Designing a minibinder against an S-protein homolog from Maleae

The site on this S-protein homolog from Maleae poses a mixed chemical problem. Its strands set aromatic and aliphatic side chains beside glutamates, and a neighboring loop adds aspartates and exposed backbone. A binder has to cover the nonpolar patches while accommodating the acidic groups between them.

Target sequence: MKGTILRQFSYSLLLLVFSICPSTSDIFPGKKHFVRVVNDLEAKRLDVHCYSADDVIDRTLSTKGEQLEFEFRSVVNTYWNCSMNSVVGHVEIEAYISEDPLIDECGGVHCIWNAREDGIYLYRIKHSDYVKKYDWIPKPLRVRSIKRNVRP

Starting binder, 72 residues: DPWLDRLLAKAERYADEYERALDRGEDPGLPAKRLKGSLRHLAEVIPEGTPERAEFEALYRRYEELERRRAQ

The binder's helix 1 lies across the target's H90, V91, E92 and E94, while helix 2 runs past target Y79 and Y51 to the loop around D54. Every swap below is in the binder. The structures are computed, as is each verdict on whether binding rises, falls or holds; nothing is measured.

1. Q: Can you tell me whether L30Y with K33D improves or worsens predicted binding? A: It worsens it, so the starting design stays. In helix 2, L30 packs against target N77 and Y79 and makes a backbone hydrogen bond to N77, whereas tyrosine only grazes the target. D33 keeps the backbone bond to target Y79 but loses lysine's packing on N77 and Y79. It also brings negative charge toward an acidic loop. Either swap could be responsible.

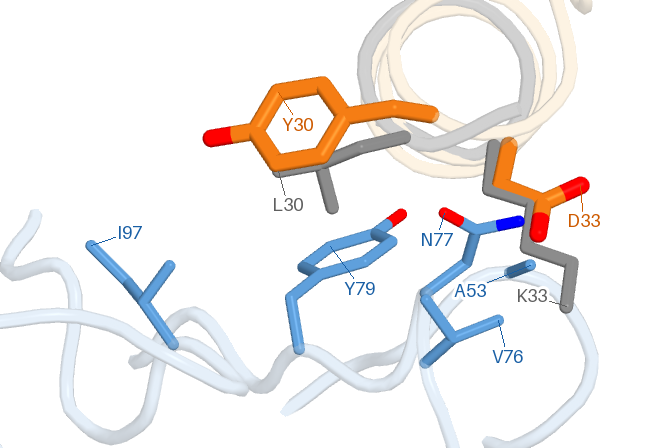
K33D and L30Y near target A53, N77 and Y79, with old side chains gray, new ones orange and target residues blue. Here and below, any dashes link polar atoms that lie close in one sampled model; the discussion ignores those that don't recur across predictions.

2. Q: Does S38H damage predicted binding? A: It does, and the swap is dropped. Serine in helix 2 makes only glancing contact with target Y51, Y79 and N81. Histidine gains a hydrogen bond to Y51, but binder H41 trades its bond to target E92 for one to S83. The larger ring may disturb its neighbors more than its own bond repays.

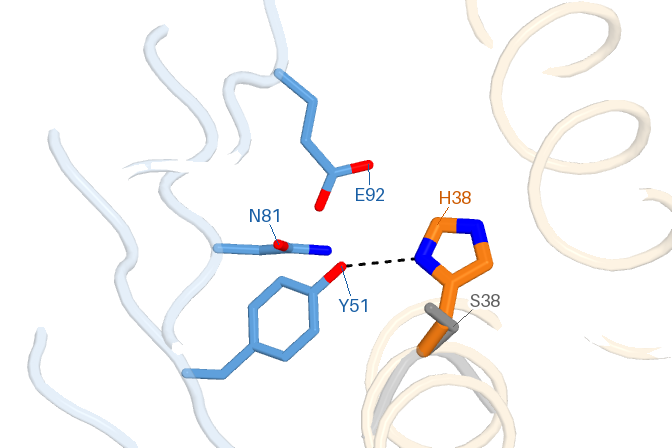
S38H beside target Y51, N81 and E92.

3. Q: Good or bad for predicted binding: W3F with K33R? A: Good, and this becomes the best design so far. In helix 1, phenylalanine keeps tryptophan's packing on target H90, V91 and I137, giving up S83, E92 and the hydrogen bond to H90. R33 keeps the backbone bond to target Y79 and adds a salt bridge to D54. A compact ring and a better-placed charge are both plausible benefits, which this pair cannot separate.

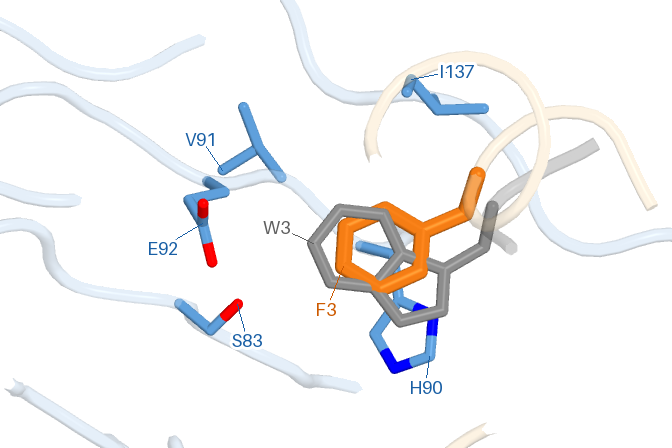
W3F among target S83, H90, V91, E92 and I137.

4. Q: Does the model expect R40Y to improve or worsen binding? A: To worsen it, so arginine stays. From helix 2, R40 hydrogen-bonds to the backbone of target S52, A53 and D55. Tyrosine loses these bonds and packs on target F9 instead. Arginine's spread of hydrogen-bond donors probably suits this loop in a way that a single hydroxyl cannot.

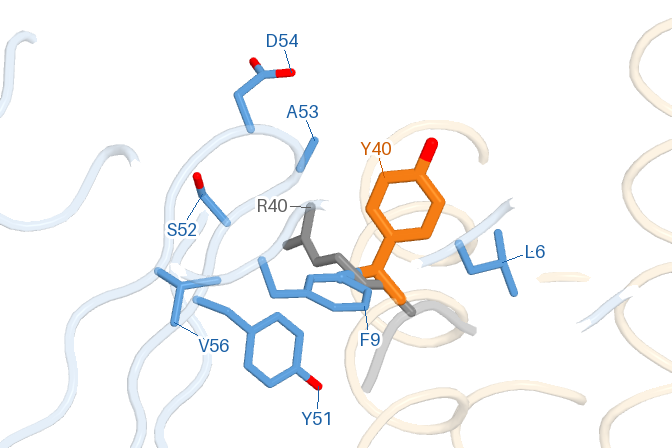
R40Y with target F9, S52, A53 and D54.

5. Q: Is F3S with S38D predicted to damage binding? A: Yes, severely, and neither swap is kept. Serine gives up the ring's packing on target H90, V91 and I137, leaving only a faint touch on H90. D38 gains a hydrogen bond to target N81, but binder K10 loses its salt bridge to E92. An uncovered nonpolar patch and extra acid near the target's glutamates could both contribute.

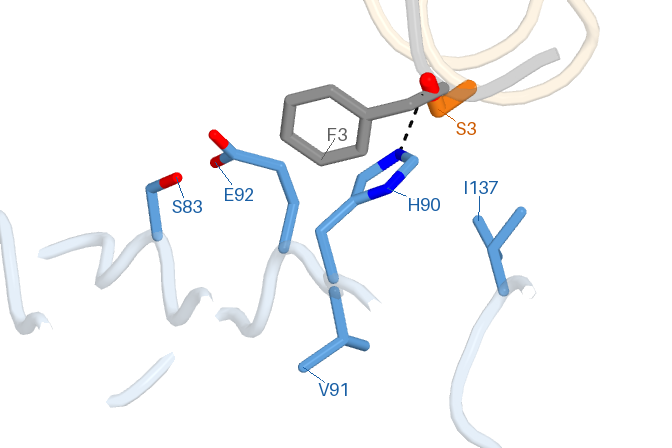
F3S facing target H90, V91 and I137.

6. Q: Are F3W and G29L together good or bad for modelled binding? A: Very bad, so both are discarded. Tryptophan recovers its earlier contacts, including the hydrogen bond to target H90. In helix 2, L29 packs on target N77, which glycine only brushes, but binder L30 loses its backbone bond to N77. Since the starting design accommodates W3, crowding at position 29 is a reasonable suspect, though it is not tested alone.

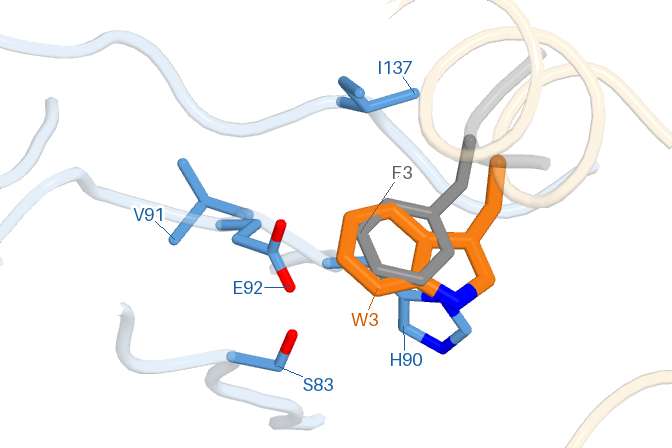
F3W against target S83, H90, V91, E92 and I137.

7. Q: Can you tell me whether L7Q with R33Q improves or worsens predicted binding? A: It worsens it greatly, and the best design so far stands. Before the swaps, L7 in helix 1 packs on target E92, and R33 pairs with target D54. Glutamine makes the first position polar and the second uncharged. The model finds no reliable placement for this binder, so neither new contacts nor blame can be assigned.

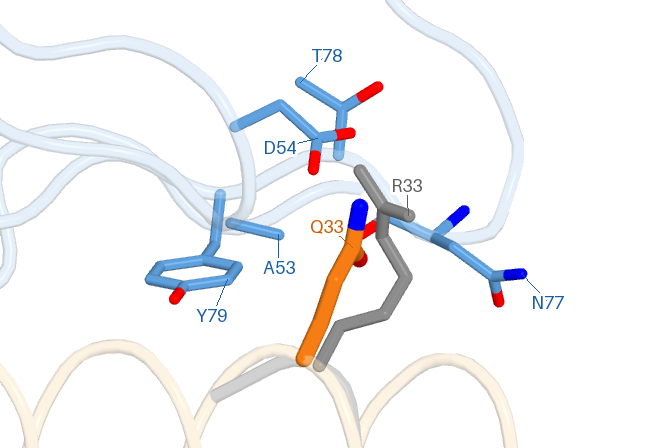
R33Q near target A53, D54 and Y79.

8. Q: Does R34D damage binding in the prediction? A: It does, heavily, so R34 remains. This helix 2 arginine lies against target Y79 and forms a salt bridge with E94. With aspartate, no dependable complex emerges. A short acid probably cannot cover the ring and would repel the glutamate.

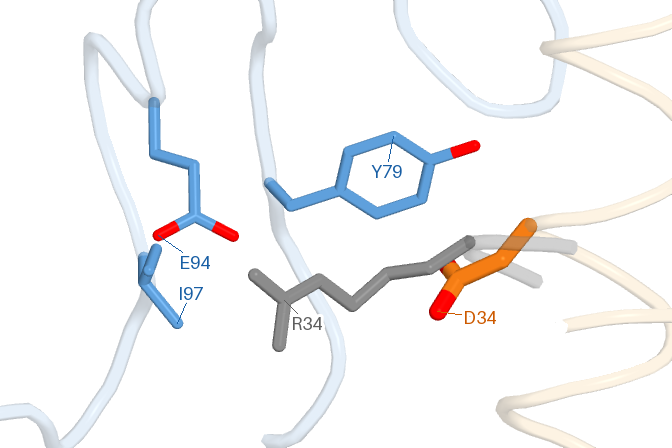
R34D beside target Y79, E94 and I97.

9. Q: Good or bad for predicted binding: F3N? A: Very bad, and phenylalanine stays. F3 covers target H90, V91 and I137, while the asparagine design cannot be placed with confidence. This lone swap supports what the serine design suggests: the patch seems to need a substantial nonpolar side chain.

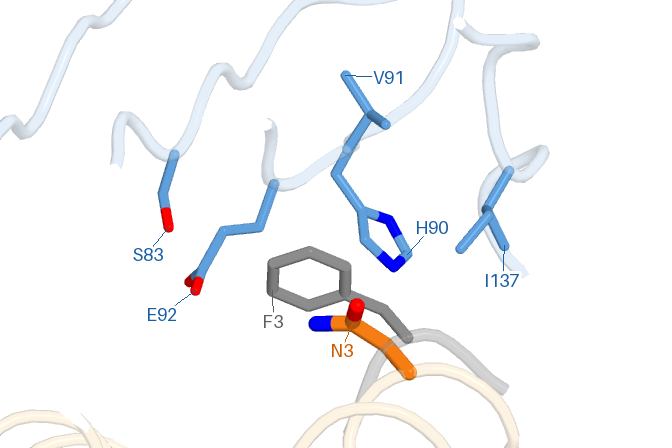
F3N near target H90, V91 and I137.

10. Q: Should R34N with Y60N improve or worsen binding, according to the model? A: Worsen it sharply; neither is carried forward, and the binder's position is left uncertain. Asparagine lacks the reach and charge that R34 brings to target Y79 and E94. Y60, in helix 3, has no consistent target contact but may support the binder's fold. The result fits a need for R34, although the second swap clouds that reading.

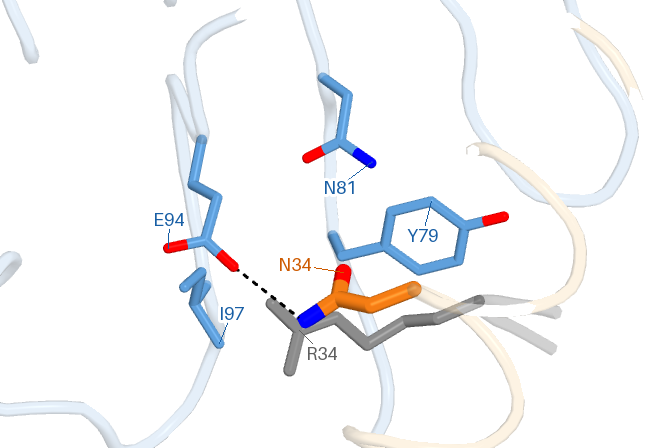
R34N with target Y79, N81, E94 and I97.

11. Q: Is K10M expected to damage binding? A: No, predicted binding improves, and M10 joins F3 and R33 in the best design so far. The helix 1 lysine packs on target E92 and forms a salt bridge with it. Methionine gives up the bridge and packs along both E92 and E94. Binder Y14 gains a hydrogen bond to target N81, while H41 loses its bond to E92. Covering the glutamates' carbon stems may be worth more here than a charge pair, which is costly to strip of water.

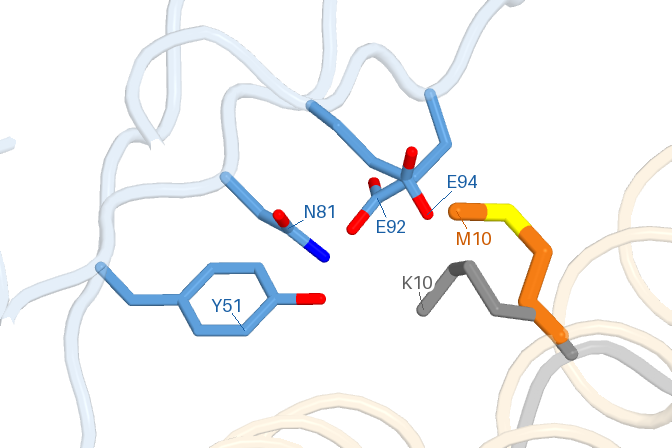
K10M beside target N81, E92 and E94.

12. Q: Is M10L good or bad for computed binding? A: Neither, so methionine is retained. Leucine still packs on target E92 but no longer on E94. That extra contact therefore seems dispensable, and the nonpolar character shared by both side chains is the likelier advantage over lysine.

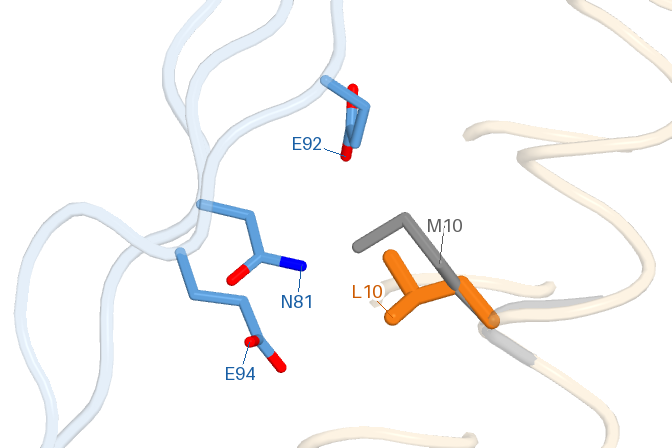
M10L near target N81, E92 and E94.

13. Q: Can you tell me whether R33K improves or worsens predicted binding? A: Neither; it looks neutral, and arginine stays. Lysine loses the salt bridge to target D54, adds packing on N77, and preserves the contacts with A53 and Y79. The bridge itself appears optional. This also hints that W3F supplies the gain in design 3, although position 10 has changed since then.

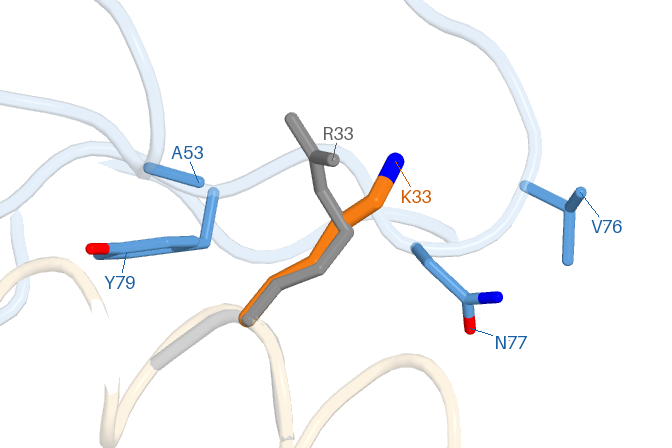
R33K near target A53, N77 and Y79, with the old binder laid onto the new pose.

14. Q: Does R33M damage modelled binding? A: It does, so the swap is dropped. Methionine keeps the packing on target A53 and Y79 and the backbone bond to Y79, but loses the salt bridge to D54. Lysine manages without that bridge, so the likely difference is positive charge near the acidic loop, even without direct pairing.

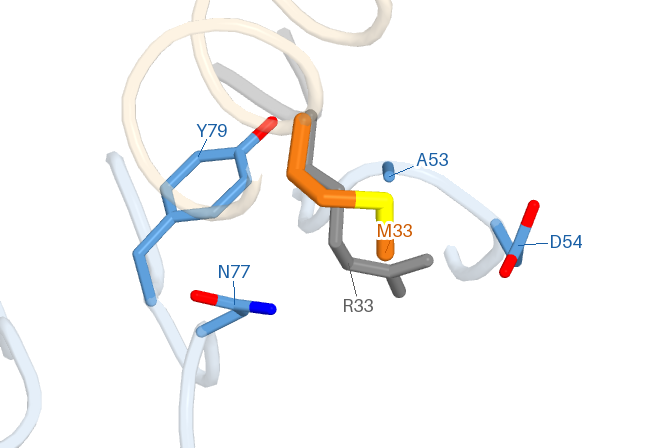
R33M among target A53, D54, N77 and Y79.

15. Q: Good or bad for predicted binding: L7F with R34W? A: Very bad, and both are set aside. L7 rests on target E92, while R34 packs on target Y79 and I97 and pairs with E94. With the two aromatics, the model settles on no trustworthy arrangement. Added bulk at either position, or the lost charge at 34, could explain it.

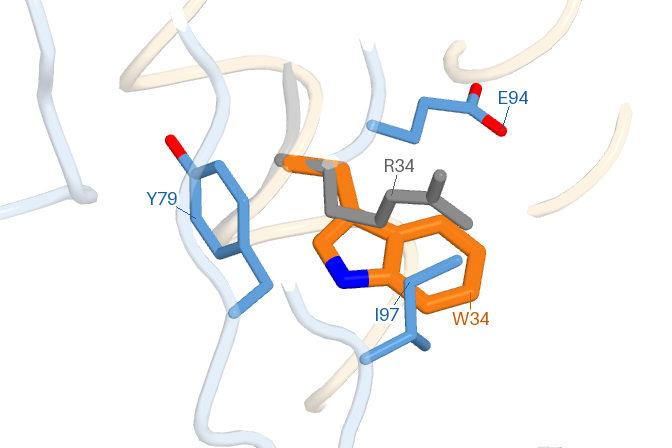
R34W near target Y79, E94 and I97, with the variant laid onto the earlier design's pose.

16. Q: Do R34Y and H41V together improve or worsen predicted binding? A: They worsen it greatly, leaving the best design so far unchanged. Tyrosine cannot reproduce R34's salt bridge to target E94. H41, in helix 2, packs on target H49 and Y51 and hydrogen-bonds to H49, a bond that valine's side chain cannot make. No credible complex is predicted, and the two effects cannot be separated.

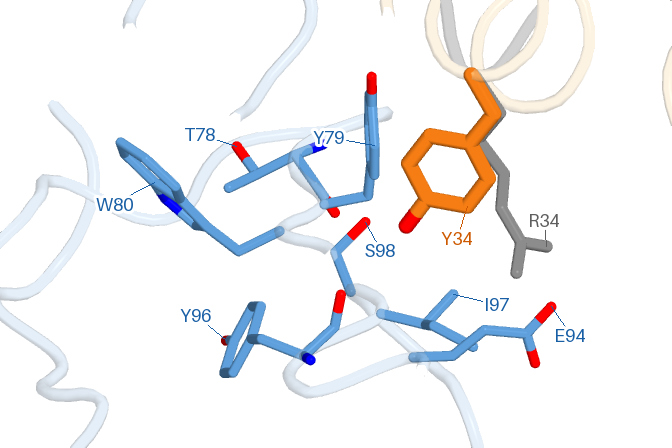
R34Y near target Y79, E94 and I97, with the variant laid onto the earlier design's pose.

The best overall is design 11, carrying W3F, K10M and K33R. Its interface is modelled with confidence, and its predicted binding is far better than that of the start.

Final binder: DPFLDRLLAMAERYADEYERALDRGEDPGLPARRLKGSLRHLAEVIPEGTPERAEFEALYRRYEELERRRAQ

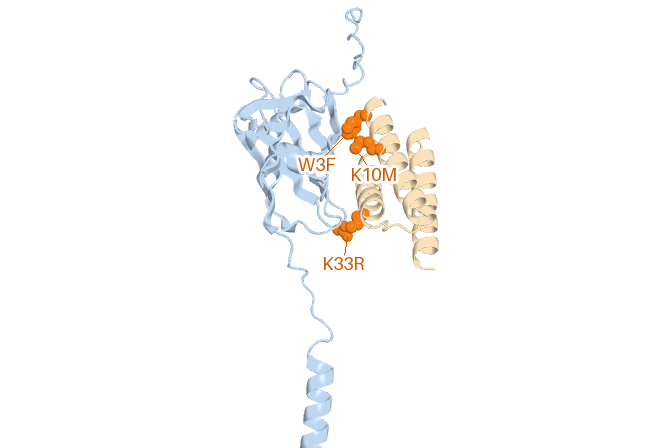
The whole final complex, with the target pale blue, the binder pale orange and side chains that differ from the start as orange spheres.

On the binder's helix 1, the predictions favor nonpolar cover: an aromatic ring at position 3, preferably phenylalanine, over target H90 and V91, and methionine or leucine at 10 against target E92. On helix 2 they favor long, positive side chains: arginine or lysine at 33 near target D54, arginine at 34 across Y79 and E94, and arginine at 40 against the loop backbone. Binder L7, L30 and H41 are sensible to keep, though each is swapped only alongside another change. Binder R6, R13, Y14 and K36 also contact the target but remain untested.

The predictions disfavor small polar residues at binder position 3, loss of positive charge at 33, tyrosine at 40, and every replacement tried at 34. Histidine at 38 also fares worse, as does a design with leucine at 29, so the small residues there are best left alone.